Reshaping an antibody interface against ThiS

The target was ThiS, a small sulfur carrier protein of thiamine biosynthesis. Its site spanned strands, loops and a short helical stretch, with exposed hydrophobic side chains among charged ones. The binder was an antibody Fv, numbered sequentially along each chain. All structures and effects on binding described here were computed, and none was measured in a laboratory.

Target sequence: MKLKLNGNDIDVKAKTIEELLKELDINPQRVVVEVNLEIIKRDRFADYKIKEGDSIEIVNFVGGG

Starting design: VH: QVQLVQSGAEVKKPGASVKVSCKASGYTFDKYLMNWMRQAPGQGLEWMGWITTSDGPTKYADKFQGRVTFTLDTSISTAYMELSRLRSDDTAVYYCARARSLRMPFDYWGQGTLVTVSS VL: DVVMTQSPLSLPVTLGQPASISCRSSQSLVNKNGDTRLHWYLQKPGQSPQLLIYKVSNRFSGVPDRFSGSGSGTDFTLKISRVEAEDVGVYYCMQALEFPYTFGQGTKLEIK

Antibody residues are labelled heavy or light, and all others belong to ThiS. At the start, CDR-H2 lay over Val32, Lys41, Arg42 and Phe61, while CDR-H3 reached Glu34, Leu37 and Val59. Heavy Arg103 and light Arg37 both formed salt bridges with Glu57. Each mutant was made from the incumbent, the best design so far.

The first mutant changed heavy tryptophan 50 to isoleucine and heavy aspartate 55 to glutamate, both in CDR-H2. Predicted target engagement was comparable to the incumbent's, so neither change was kept. Heavy position 50 traded Val32 for Phe61, against which three other heavy residues also settled, but the glutamate lost the aspartate's hydrogen bond to the Arg42 backbone. Gains and losses may have cancelled.

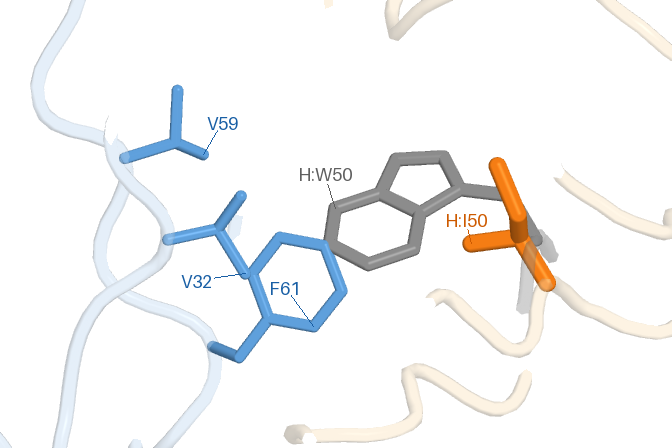
Heavy tryptophan 50 to isoleucine, with the old side chain gray, the new one orange, and target Val32, Val59 and Phe61 blue. Dashes in these pictures mark polar contacts in a single prediction; the text follows the consensus of the predictions, so the two can differ.

The second mutant changed heavy proline 57 to tryptophan, heavy lysine 59 to glutamine and heavy arginine 100 to tyrosine. With the incumbent as the baseline, this lowered predicted affinity. The proline had rested on Val32 and Phe61, and the arginine, in CDR-H3, had hydrogen bonded to the Leu37 backbone. The mutant could not be placed reliably, so crowding by the tryptophan was only a possible cause.

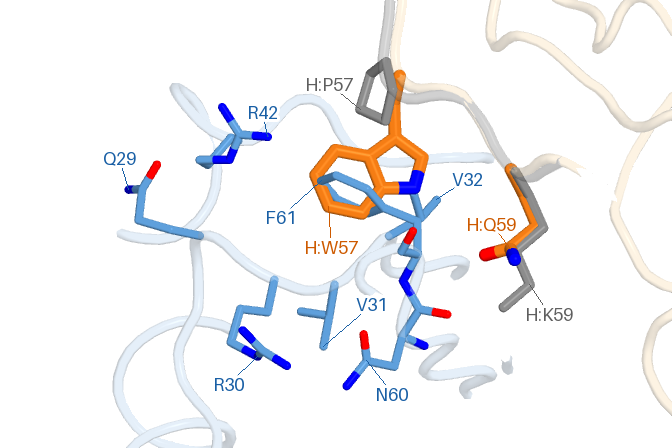
Heavy proline 57 to tryptophan and lysine 59 to glutamine, overlaid on the incumbent's pose near target Val32, Arg42 and Phe61.

The third mutant changed heavy aspartates 30 and 55 to glutamate, heavy proline 57 to isoleucine and light asparagine 31 to tyrosine. In a word, the prediction was better, and this became the incumbent. Heavy Glu55 kept the hydrogen bond to the Arg42 backbone and, being one carbon longer, added a salt bridge to that residue and packing on Lys41. Heavy Ile57 covered Arg42 as well as Val32 and Phe61, while heavy Glu30 made no lasting contact.

In CDR-L1, the asparagine had only grazed Gly7. Light Tyr31 lay against Asn6, Gly7 and Glu57 and hydrogen bonded to Glu57 and the Asn6 backbone. Together these gains apparently outweighed the loss of light Arg37's salt bridge.

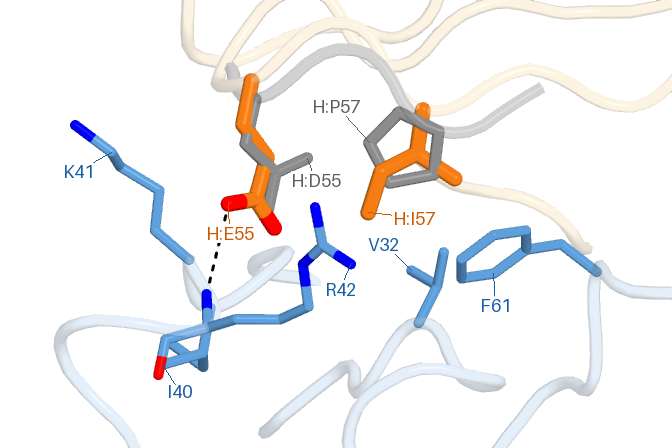
Heavy proline 57 to isoleucine and aspartate 55 to glutamate beside target Val32, Lys41, Arg42 and Phe61.

The fourth mutant changed heavy isoleucine 57 to valine, heavy serine 101 to tryptophan and light asparagine 33 to histidine. The model expected binding to fall sharply and found no convincing complex. Valine may have covered Val32 and Phe61 less fully, or the larger rings may not have fitted where the serine met Leu37 and the asparagine met Gly7.

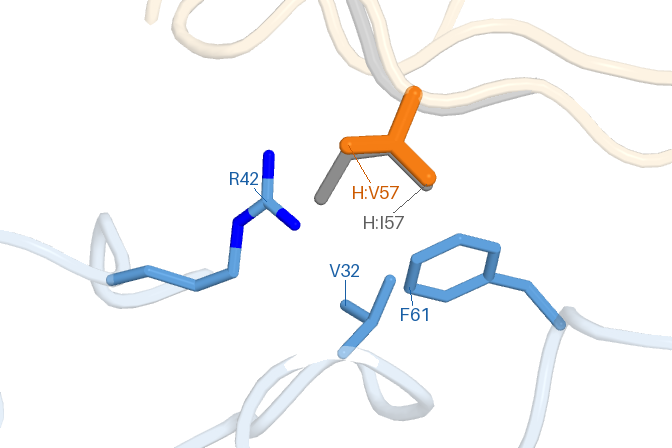
Heavy isoleucine 57 to valine, overlaid on the incumbent's pose near target Val32, Arg42 and Phe61.

The fifth mutant changed heavy arginine 103 to lysine and light tyrosine 31 to tryptophan. With these in place, the incumbent remained the better predicted binder. The lysine bonded to the Gly65 backbone instead of pairing with Glu57. The tryptophan held Asn6 but lost Gly7 and Glu57, and the return of light Arg37's salt bridge apparently did not compensate.

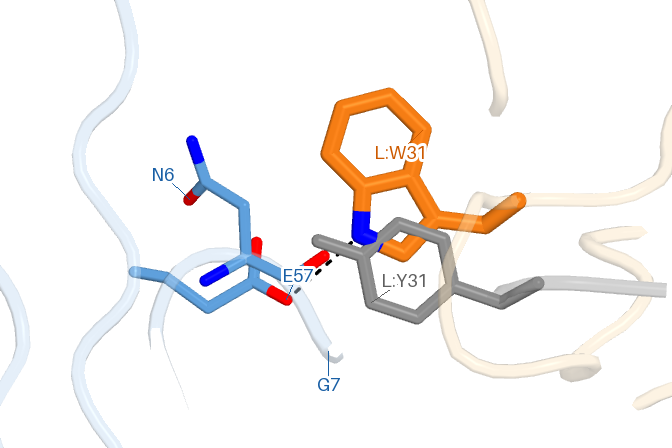
Light tyrosine 31 to tryptophan beside target Asn6, Gly7 and Glu57.

The sixth mutant changed heavy threonine 52 to glutamine, heavy serine 54 to threonine and light tyrosine 31 to phenylalanine. Predicted engagement was greatly reduced, and the binding geometry was uncertain. Phenylalanine lacked the hydroxyl that suited Asn6 and Glu57, although added bulk in CDR-H2, where the serine had touched Lys41, could also have mattered.

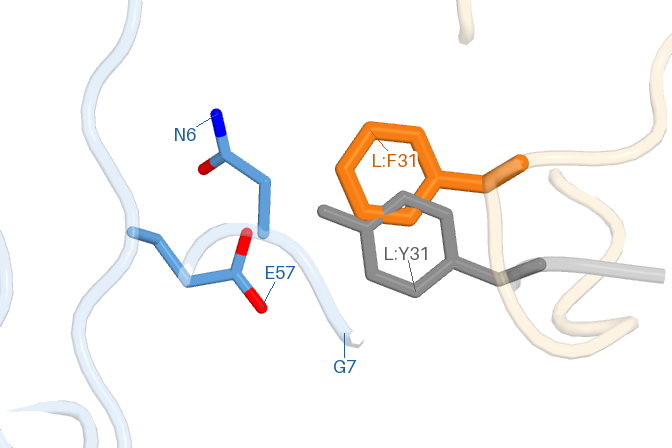
Light tyrosine 31 to phenylalanine beside target Asn6, Gly7 and Glu57.

The seventh mutant changed heavy arginine 103 to tyrosine and light valine 56 to alanine. Against the incumbent, this raised predicted affinity, and both changes were carried forward. The tyrosine exchanged a salt bridge with Glu57 for hydrophobic packing on Val59, and nearby heavy Ser101 gained hydrogen bonds to Glu34 and the Leu37 backbone. Light position 56, in CDR-L2, had no stable contact before or after, making the ring the likelier contributor.

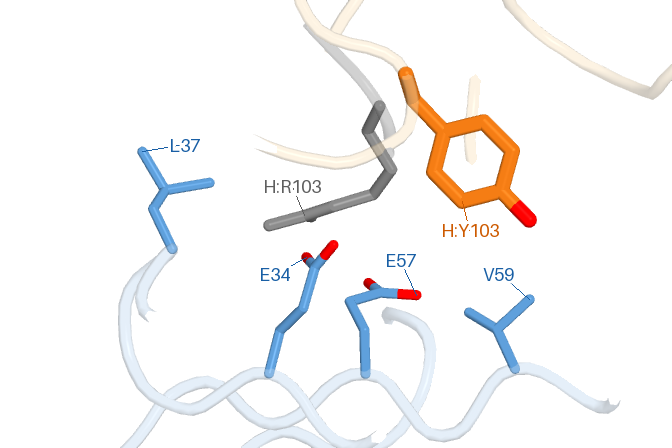
Heavy arginine 103 to tyrosine among target Glu34, Leu37, Glu57 and Val59.

The eighth mutant changed heavy glutamate 55 to aspartate, heavy isoleucine 57 to tryptophan, heavy leucine 102 to valine and light arginine 37 to serine. In short, the prediction was far worse. No dependable pose emerged, but three well-connected side chains had been replaced: the acid paired with Arg42, the isoleucine beside it, and the leucine spanning Val32, Glu34 and Val59.

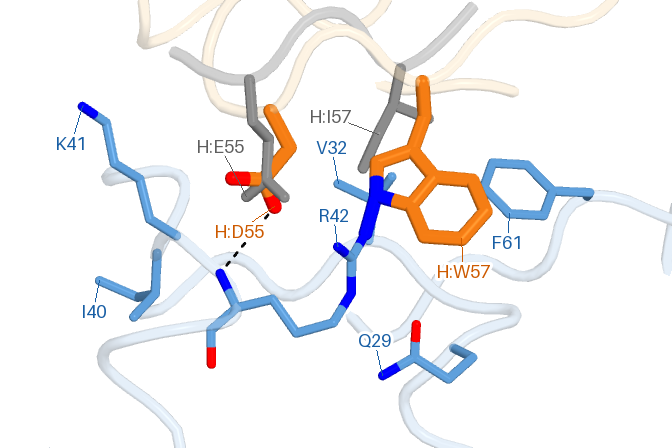
Heavy isoleucine 57 to tryptophan and glutamate 55 to aspartate near target Val32, Lys41, Arg42 and Phe61.

The ninth mutant changed heavy methionine 104 to tyrosine and light lysine 32 to threonine. The model expected binding to hold, and the incumbent stayed. The tyrosine reached Leu37, and the threonine kept Gly7 while adding a hydrogen bond to the Asn6 backbone. However, heavy Ser101 ceded its Leu37 hydrogen bond to heavy Arg100, and light Tyr31 slipped off Gly7, perhaps offsetting the gains.

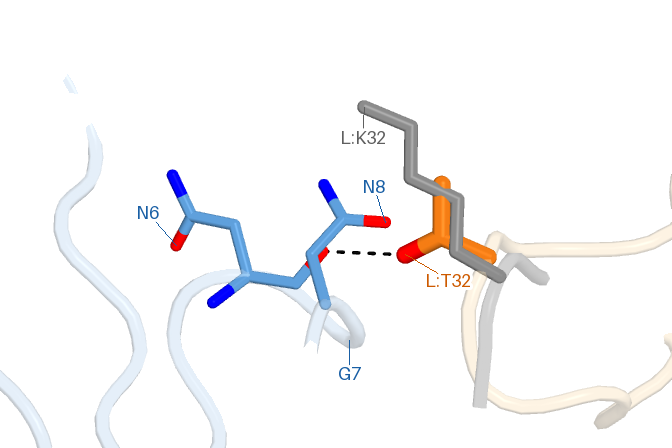
Light lysine 32 to threonine beside target Asn6, Gly7 and Asn8.

The tenth mutant changed heavy tyrosine 103 to phenylalanine, light valine 30 to leucine and light tyrosine 101 to phenylalanine. It was predicted to outperform the incumbent and replaced it. Heavy Phe103 still rested on Val59, suggesting that the hydroxyl was dispensable. Neither light position engaged ThiS steadily, and heavy Ser101 lost its hydrogen bonds, so the contacts did not explain the gain.

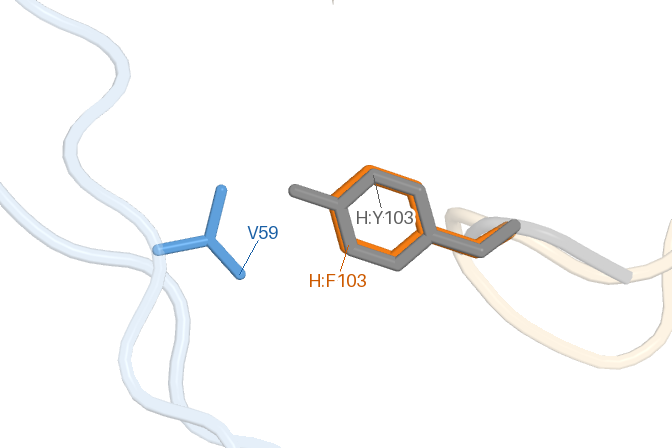
Heavy tyrosine 103 to phenylalanine beside target Val59.

The eleventh mutant changed heavy threonine 52 to phenylalanine, heavy isoleucine 57 to valine and heavy phenylalanine 103 to leucine. Modelled engagement dropped far below the incumbent's, with no trustworthy pose. The threonine had only brushed Val32 and Ile39, but there may have been no room for a ring. The other changes shrank side chains that had covered Val32, Phe61 and Val59.

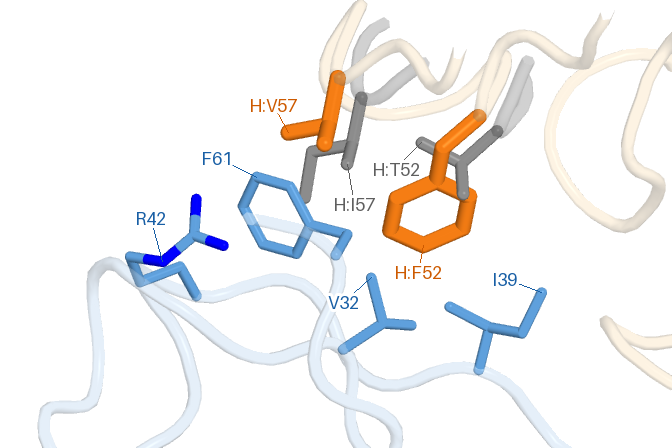
Heavy isoleucine 57 to valine and threonine 52 to phenylalanine near target Val32, Ile39, Arg42 and Phe61.

The twelfth mutant changed heavy serine 54 to glutamine, heavy isoleucine 57 to valine and heavy serine 101 to arginine. Relative to the incumbent, this lowered predicted affinity steeply and left the pose unresolved. The serines had fitted against Lys41 and Leu37, where long side chains may have clashed, and the valine was again a suspect.

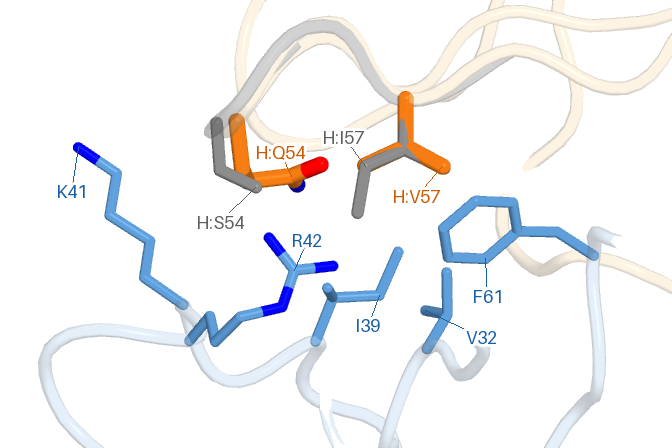
Heavy isoleucine 57 to valine and serine 54 to glutamine near target Val32, Lys41, Arg42 and Phe61.

The thirteenth mutant changed heavy glutamate 30 to threonine, heavy isoleucine 57 to leucine, heavy arginine 100 to tryptophan and light tyrosine 31 to asparagine. Put briefly, the prediction was much worse. The leucine retained the isoleucine's partners, and heavy positions 30 and 100 stayed peripheral. The clearest loss was light Tyr31's hold on Asn6 and Glu57, although heavy Lys59 also lost a hydrogen bond to the Gly63 backbone.

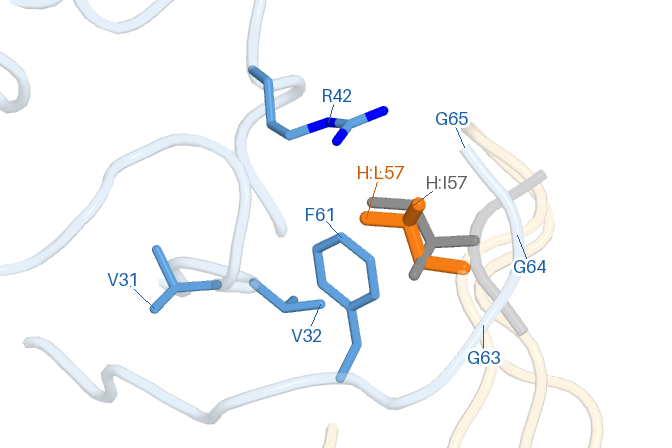
Heavy isoleucine 57 to leucine near target Val32, Arg42, Phe61 and Gly63.

The fourteenth mutant changed light tyrosine 31 to leucine and light phenylalanine 99 to serine. The model expected binding to fall. The leucine touched Gly7, but its nonpolar side chain could not reproduce the hydrogen bonds to Asn6 and Glu57. That probably mattered more than losing the CDR-L3 phenylalanine, which had only skimmed Val59.

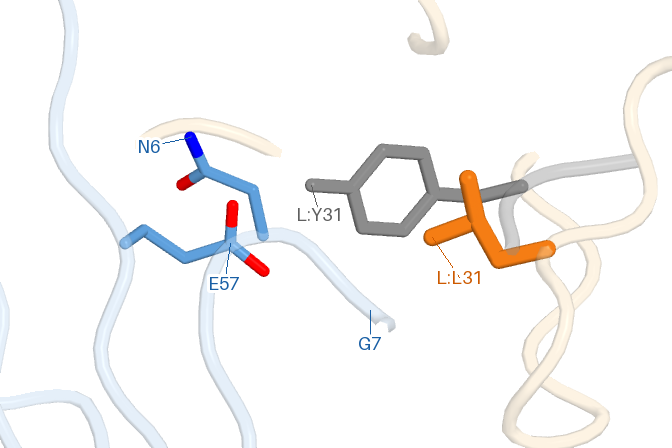
Light tyrosine 31 to leucine beside target Asn6, Gly7 and Glu57.

The fifteenth mutant changed heavy isoleucine 57 to valine, heavy phenylalanine 103 to valine and light arginine 37 to tyrosine. This left the incumbent the better predicted binder by far. The complex could not be modelled with confidence, plausibly because the valines offered too little surface to Val32, Phe61 and Val59. The new ring near Glu57 may also have interfered.

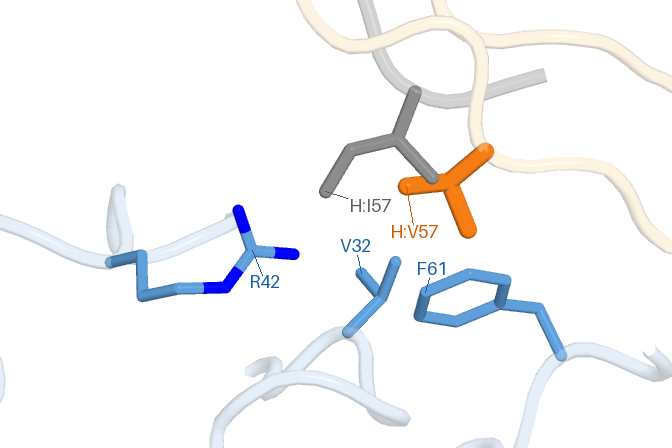
Heavy isoleucine 57 to valine beside target Val32, Arg42 and Phe61.

The sixteenth mutant changed heavy glutamate 55 to aspartate, heavy serine 101 to threonine and light tyrosine 31 to aspartate. Predicted engagement was strongly reduced. Heavy Asp55 kept the Arg42 backbone bond but lost the salt bridge, and light Asp31 lost steady contact, possibly repelled by Glu57. New contacts from heavy Thr101 to Glu34, and from light Asn33 to Gly7 and Glu57, apparently fell short of compensating.

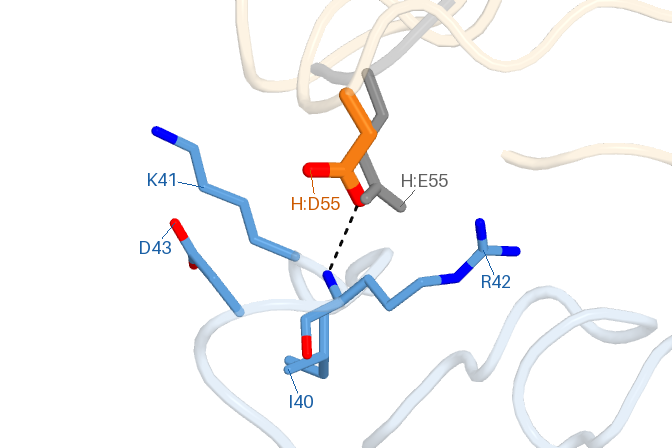
Heavy glutamate 55 to aspartate beside target Ile40, Lys41, Arg42 and Asp43.

The best design overall was the tenth mutant, which built on the third and seventh. It had a confidently modelled interface and was predicted to bind far better than the start. It carried heavy Glu30, Glu55, Ile57 and Phe103, with light Leu30, Tyr31, Ala56 and Phe101.

Final design: VH: QVQLVQSGAEVKKPGASVKVSCKASGYTFEKYLMNWMRQAPGQGLEWMGWITTSEGITKYADKFQGRVTFTLDTSISTAYMELSRLRSDDTAVYYCARARSLFMPFDYWGQGTLVTVSS VL: DVVMTQSPLSLPVTLGQPASISCRSSQSLLYKNGDTRLHWYLQKPGQSPQLLIYKASNRFSGVPDRFSGSGSGTDFTLKISRVEAEDVGVYYCMQALEFPFTFGQGTKLEIK

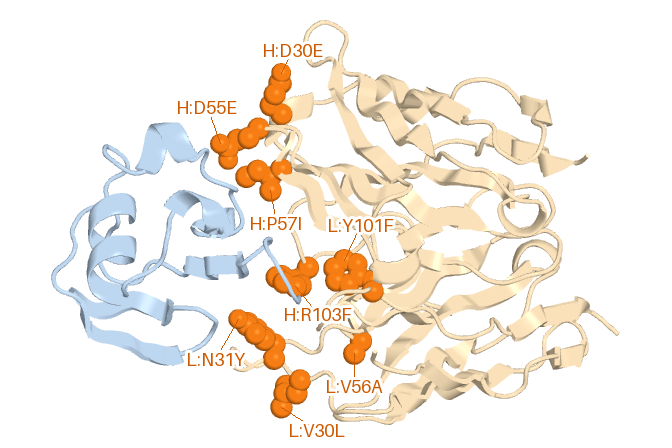
The final complex, with ThiS pale blue, the antibody pale orange and side chains that differ from the start as orange spheres.

Because every mutant combined changes, the preferences at single positions remained inferences. The predictions favored hydrophobic cover for Val32, Val59 and Phe61, supplied by heavy Ile57, heavy Leu102 and an aromatic ring at heavy 103. Around that patch, they favored a glutamate at heavy 55, long enough to pair with Arg42, and a tyrosine at light 31 that could both pack against and hydrogen bond to Asn6 and Glu57. Small serines at heavy 54 and 101 suited the approaches to Lys41 and Leu37. The predictions disfavored combinations that replaced light Tyr31, put valine, leucine or tryptophan at heavy 57, shortened heavy Glu55, removed the ring at heavy 103, or enlarged heavy 52, 54 or 101.